# Antibody mutations against a bacterial 3-methylmercaptopropionyl-CoA ligase

The target, bacterial 3-methylmercaptopropionyl-CoA ligase or a portion of it: MIISGGENVYSAEVELALLKHPDIAMAAVVGAPDEKWGERVTALIVPKQGAALTEGEIQSHCRELLAGYKVPKTVLFEAALPLTPSGKVQKGPLRERLRHQ

The starting antibody Fv, numbered sequentially along each chain: VH: QVQLQQPGTELVNPGASLKMSCKTSGYDFSFSHTHWVKQTPGQGLEWIGAILPVLGLISYSQKFKGKATLTTDTSSSTAYMQLSSLTSEDSAVYYCARSKRDSLQYWGQGTSVTVSS VL: QIVLTQSPSSLAVSVGEKVTLSCKSSQSLYLEFFEENYLAWYQQKSGRSPKLLLHWASTRASGVPDRFTGSGSGTDFTLTISSVKAEDLAVYYCQQSRTDVWTFGGGTKLEIK

Every structure and binding outcome here is a computed prediction, with no experiment behind it.

## CDR-H1 and the light-chain loops

Is binding better after heavy-chain Phe31 to Trp? No, it is predicted to be far worse than in the starting design, which remains the running best. The phenylalanine in CDR-H1 rests against the target's helical Leu16 and Lys20. With tryptophan, the antibody cannot be placed reliably, so the larger ring may not fit this arrangement.

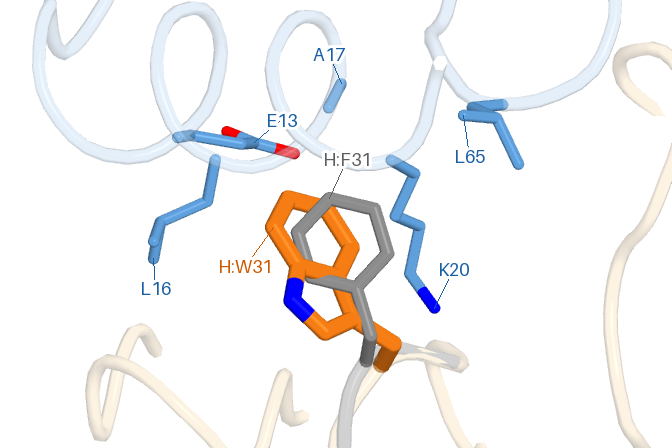
Heavy-chain Phe31 to Trp near target Leu16 and Lys20, with the old side chain gray, the new one orange and target residues blue. Throughout, dashed lines are the polar contacts of just the one model drawn; a bond that most other predictions lack is treated as absent in the text.

Is the candidate with light-chain Leu31 to Ile expected to gain or lose affinity? It is expected to lose a great deal, and is dropped. This CDR-L1 leucine lies against target Gly68, and the mutant has no dependable binding pose. Isoleucine branches closer to the backbone, which may suit the flat surface at a glycine poorly.

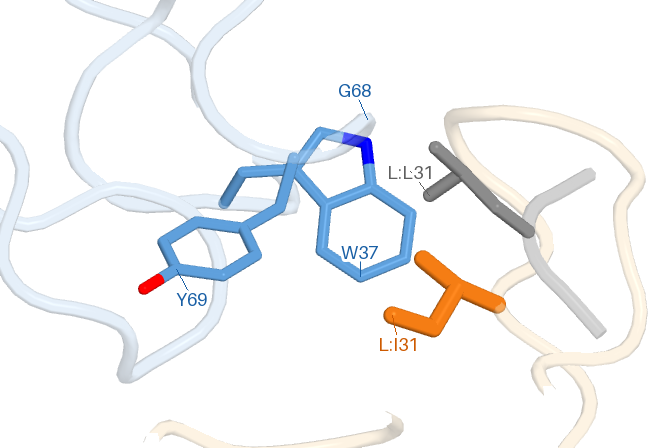
Light-chain Leu31 to Ile near target Trp37, Gly68 and Tyr69.

Does light-chain Arg98 to Tyr do anything to binding? Yes, it is predicted to weaken it, so arginine stays. This CDR-L3 residue only grazes target Tyr69, yet replacing it leaves the docking uncertain. So faint a contact does not explain the loss.

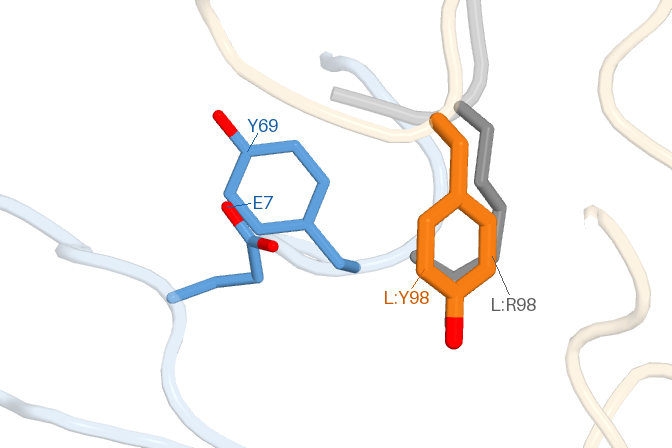
Light-chain Arg98 to Tyr near target Glu7 and Tyr69.

Is binding better with heavy-chain Leu55 to Val and Arg101 to Val, plus light-chain Phe33 to Leu and Phe34 to Trp? No, the prediction is far worse, and none is kept. Heavy-chain Leu55 had covered target Ala12, Glu13 and Leu16, while Arg101 formed a salt bridge with target Glu64. Light-chain Phe33 met target Lys73, and Phe34 met target Gln59, Arg63 and Val71. No trustworthy pose emerges, and the blame cannot be assigned to one mutation.

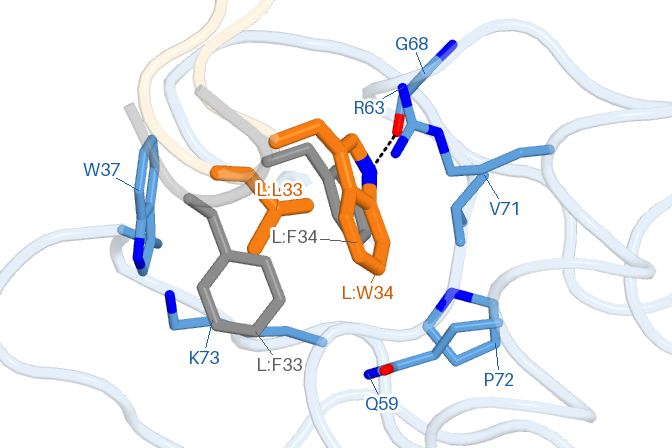
Light-chain Phe34 to Trp and Phe33 to Leu near target Gln59, Arg63, Val71 and Lys73.

## The heavy-chain loops

Is heavy-chain Leu57 to Thr predicted to raise or lower affinity? It is predicted to raise it greatly, and this candidate becomes the running best. The CDR-H2 leucine leaned on target Tyr10, whereas threonine just brushes target Glu13. Heavy-chain Val54 also leaves target Leu16, and light-chain Phe34 leaves target Gln59. Lost contacts hardly explain a gain, but the smaller, polar residue may let the antibody settle into a better position.

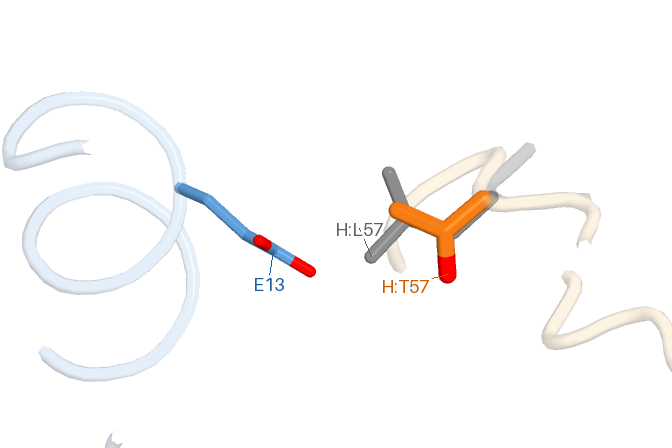
Heavy-chain Leu57 to Thr near target Glu13, with the old binder laid onto the new pose.

With Thr57 in place, does heavy-chain Phe31 to Trp affect binding? Not really: it is predicted to be neutral, and is not kept. Phenylalanine now touches target Lys20 and Leu65. Tryptophan retains both and reaches target His61, while heavy-chain Leu55 also picks up target Leu65. The ring seems to have room here, showing that a mutation's effect depends on its background.

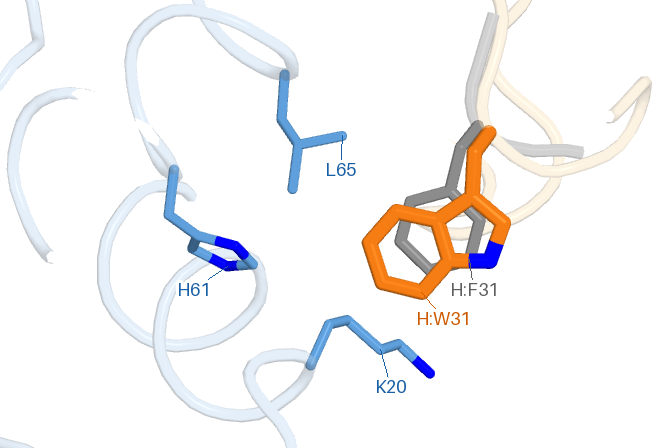
Heavy-chain Phe31 to Trp near target Lys20, His61 and Leu65.

Is binding better after heavy-chain Asp102 to His? Yes, it is predicted to be better, giving a new running best. The CDR-H3 aspartate formed a salt bridge with target Arg63. Histidine instead hydrogen-bonds to that residue's backbone and sits against target Ala67, though heavy-chain Phe31 loses target Leu65. A ring offering both a hydrogen bond and close packing may be worth more here than a charge pair.

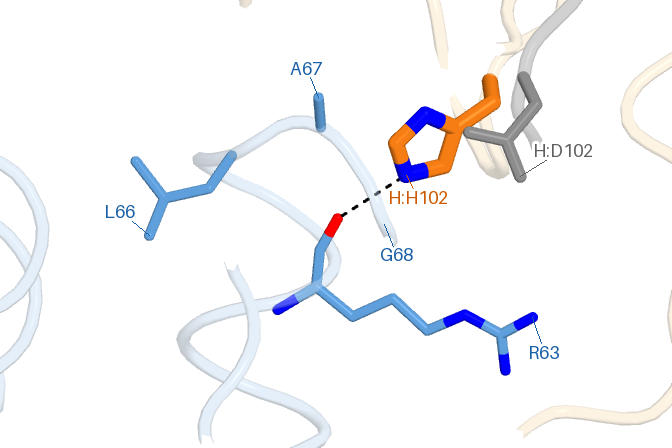
Heavy-chain Asp102 to His near target Arg63, Leu66, Ala67 and Gly68.

## CDR-L1, CDR-L3 and CDR-H1

Is a candidate with light-chain Glu32 to Leu, Tyr38 to Pro, Thr99 to Asp and Asp100 to Pro expected to gain or lose affinity? It is expected to lose heavily, and is discarded. Leu32 trades a salt bridge with target Lys36 for nonpolar contact with target Lys36 and Trp37. Pro38 gives up a hydrogen bond to target Arg63 and contact with target Gly68, and Asp99 scarcely reaches target Tyr69.

Pro100 touches target Ala67 and removes a like-charge approach to target Glu13, but sacrifices a salt bridge with target Lys70. The lost polar bonds and proline's backbone constraints could both contribute.

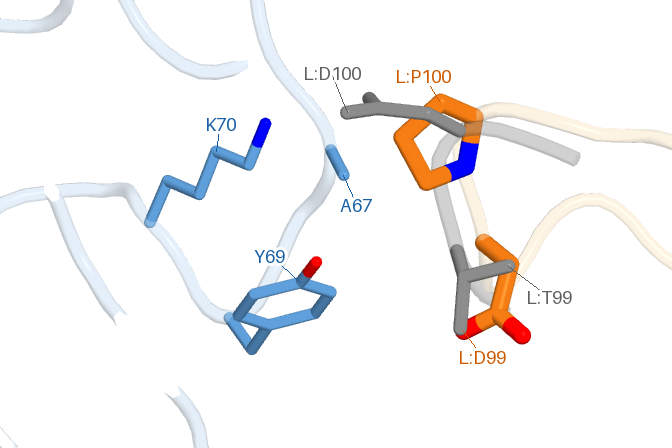
Light-chain Asp100 to Pro and Thr99 to Asp near target Ala67, Tyr69 and Lys70.

Does light-chain Phe33 to Leu change binding at all? Not appreciably, by prediction, so the running best stands. The ring lies along target Gln59 and Lys73, while leucine meets target Val71 instead. One nonpolar contact appears to compensate for the others.

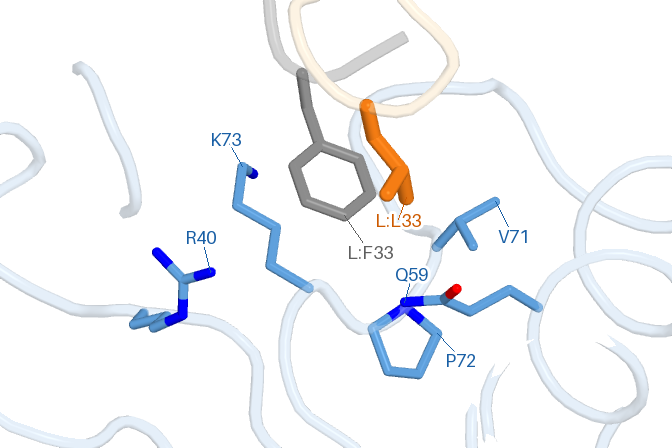
Light-chain Phe33 to Leu near target Gln59, Val71 and Lys73.

Now that heavy-chain His102 is present, is binding better after heavy-chain Phe31 to Trp? No, it is predicted to be about unchanged, and phenylalanine stays. Tryptophan extends the contact from target Lys20 to His61 and Leu65, but covering more surface does not guarantee a benefit.

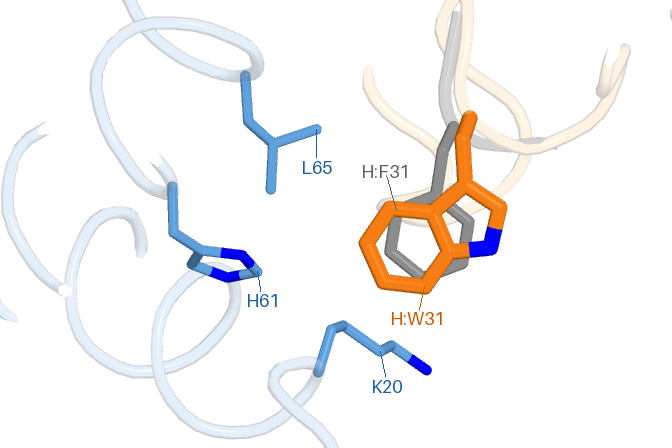
Heavy-chain Phe31 to Trp beside target Lys20, His61 and Leu65.

Is predicted affinity likely to rise or fall with heavy-chain Phe31 to Tyr, plus light-chain Phe34 to Leu, Arg98 to His and Asp100 to Ser? It is expected to fall sharply, and the set is dropped. Heavy-chain Tyr31 adds a hydrogen bond to the backbone of target Lys20, while light-chain Leu34 keeps target Arg63 but loses Val71. Light-chain His98 forfeits a salt bridge with target Glu7, and Ser100 reduces the bridge with target Lys70 to a hydrogen bond. The missing charge pairs are plausible causes, though neither is isolated.

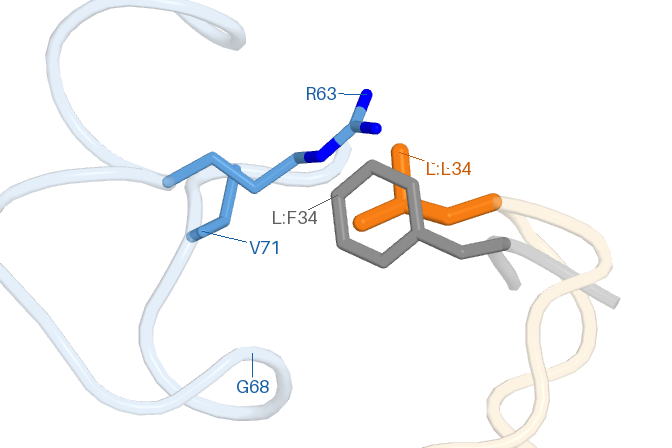
Light-chain Phe34 to Leu near target Arg63, Gly68 and Val71.

Does heavy-chain Ser30 to Thr do anything to binding? Not really: the computed effect is neutral, and serine stays. Neither residue holds a lasting contact with the target, so the extra methyl group probably has nothing to engage.

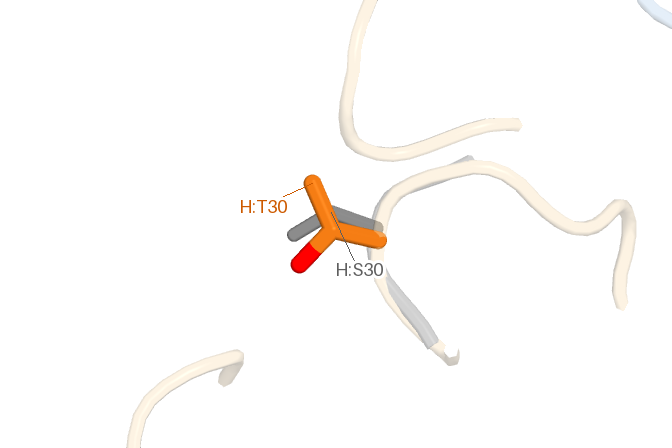
Heavy-chain Ser30 to Thr, with no target residue close enough to be drawn.

Is binding better after light-chain Leu31 to Phe? No, it is predicted to be worse, and leucine is retained. Leucine fits against target Gly68 and Tyr69. The ring keeps target Tyr69 and reaches Lys73, but leaves Gly68. Together with the isoleucine result, this suggests that shape matters here beyond hydrophobicity.

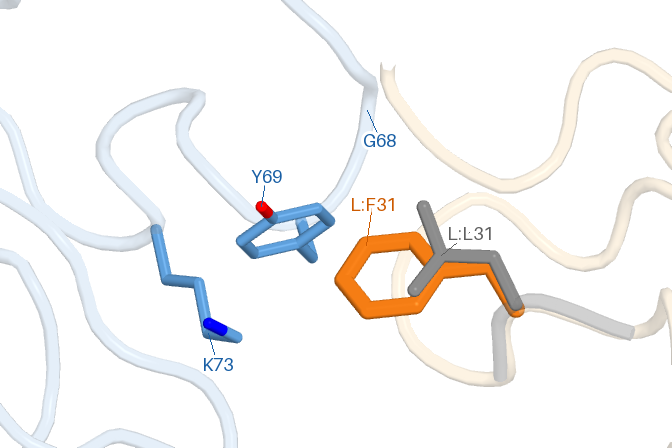
Light-chain Leu31 to Phe near target Gly68, Tyr69 and Lys73.

## Around the target's Arg63 and Glu64

Is a candidate with heavy-chain Phe31 to Trp and Arg101 to Asn, plus light-chain Phe33 to Leu and Glu36 to Asp, predicted to gain or lose affinity? It is predicted to gain, and all four mutations enter the running best. Heavy-chain Trp31 again spans target Lys20, His61 and Leu65. Heavy-chain Asn101 makes a backbone hydrogen bond to target Glu64, which the arginine had only skimmed.

Light-chain Leu33 moves to target Val71, and the shorter Asp36 preserves a salt bridge with target Arg63. Nearby, light-chain Glu32 gains contact with target Trp37, and Phe34 with target Gln59. The Trp31 and Leu33 mutations were each neutral alone, so the benefit may come from the other two or from the combination.

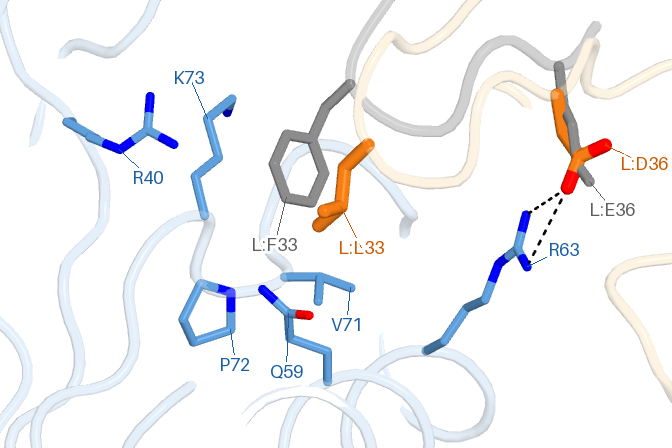
Light-chain Phe33 to Leu and Glu36 to Asp near target Gln59, Arg63, Val71 and Lys73.

Does light-chain Phe34 to Tyr alter binding? Not really: it is modelled as neutral, and is not adopted. Tyrosine stays against target Arg63, exchanging contact with target Gln59 for a hydrogen bond to the backbone of target Ser60. The shared ring probably supplies what matters.

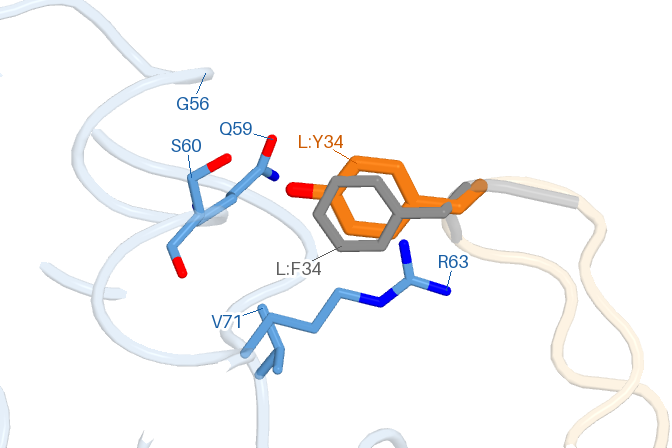
Light-chain Phe34 to Tyr near target Gln59, Ser60 and Arg63.

Is binding better after light-chain Phe34 to Ile? No, it is predicted to be far worse, so phenylalanine stays. Isoleucine loses target Gln59 and hardly reaches target Arg63, which also loses its salt bridge with light-chain Asp36 and its hydrogen bond with light-chain Tyr38. Heavy-chain His102 leaves target Ala67, and a new backbone hydrogen bond from heavy-chain Val54 to target Lys20 does not compensate. A flat ring may hold the target's arginine in place for its other partners.

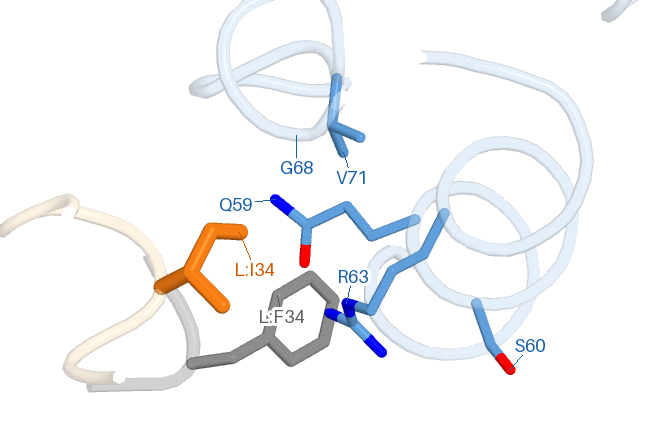
Light-chain Phe34 to Ile near target Gln59, Arg63 and Val71.

Is the candidate with heavy-chain Asn101 to Arg expected to gain or lose affinity? Neither, by prediction, and asparagine is kept. Both residues hydrogen-bond to target Glu64 through their backbone, which may explain why the side chain matters little. Asparagine alone therefore seems not to account for the earlier gain.

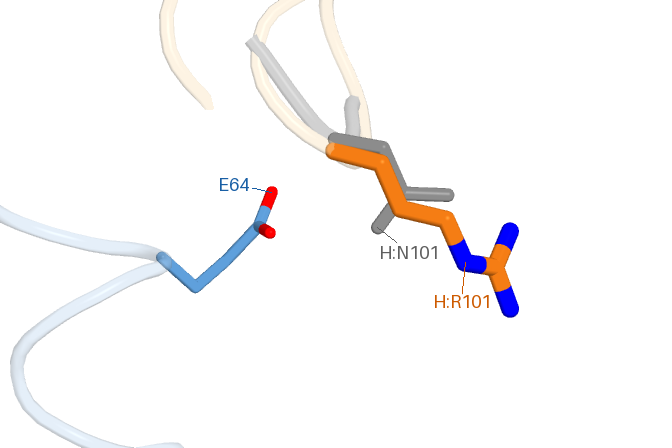
Heavy-chain Asn101 to Arg near target Glu64.

Does light-chain Asp36 to Ser do anything to binding? Not really: predicted affinity holds, and the running best is unchanged. The salt bridge with target Arg63 becomes a hydrogen bond, suggesting that a polar partner suffices without a charge.

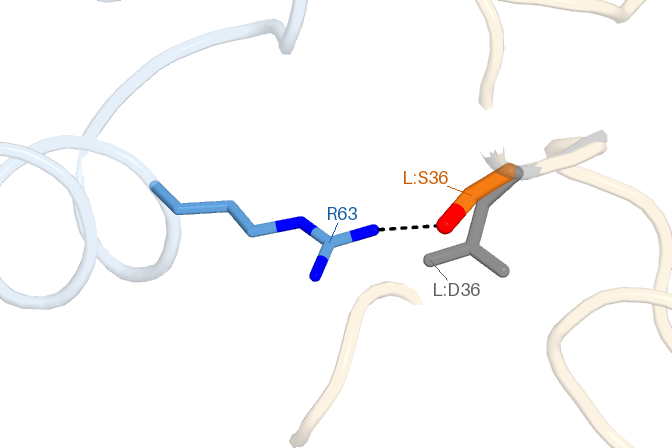
Light-chain Asp36 to Ser near target Arg63.

## The whole interface

The best design carries heavy-chain Trp31, Thr57, Asn101 and His102, with light-chain Leu33 and Asp36. It is predicted to bind far better than the start, with a confidently modelled interface.

Its sequence: VH: QVQLQQPGTELVNPGASLKMSCKTSGYDFSWSHTHWVKQTPGQGLEWIGAILPVLGTISYSQKFKGKATLTTDTSSSTAYMQLSSLTSEDSAVYYCARSKNHSLQYWGQGTSVTVSS VL: QIVLTQSPSSLAVSVGEKVTLSCKSSQSLYLELFEDNYLAWYQQKSGRSPKLLLHWASTRASGVPDRFTGSGSGTDFTLTISSVKAEDLAVYYCQQSRTDVWTFGGGTKLEIK

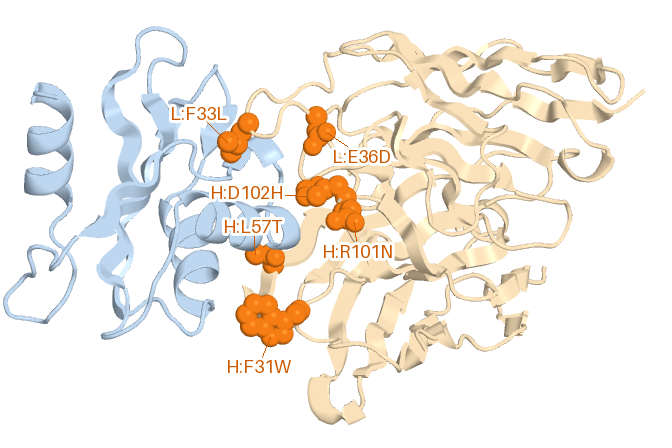
The final complex, with the target pale blue, the binder pale orange and side chains that differ from the start as orange spheres.

The predictions favor surrounding target Arg63 with an aromatic ring at light-chain 34, a polar residue at light-chain 36 and histidine at heavy-chain 102. Light-chain Tyr38 and Trp56 complete that cluster. Against target Gly68 and Tyr69, the predictions favor leucine at light-chain 31.

On the heavy chain, the clearest preference is threonine over leucine at 57. With that in place, either phenylalanine or tryptophan at 31 suits the surface around target Lys20 and Leu65, alongside the nonpolar Leu52, Val54 and Leu55. Heavy-chain 30 and 101 and light-chain 33 tolerate the single mutations tried.

The salt bridges from light-chain Glu32, Arg98 and Asp100 to target Lys36, Glu7 and Lys70, respectively, look worth preserving, although that evidence comes mostly from combined mutations. The predictions argue against isoleucine at light-chain 31 or 34, phenylalanine at light-chain 31 and tyrosine at light-chain 98, and less directly against prolines at light-chain 38 and 100.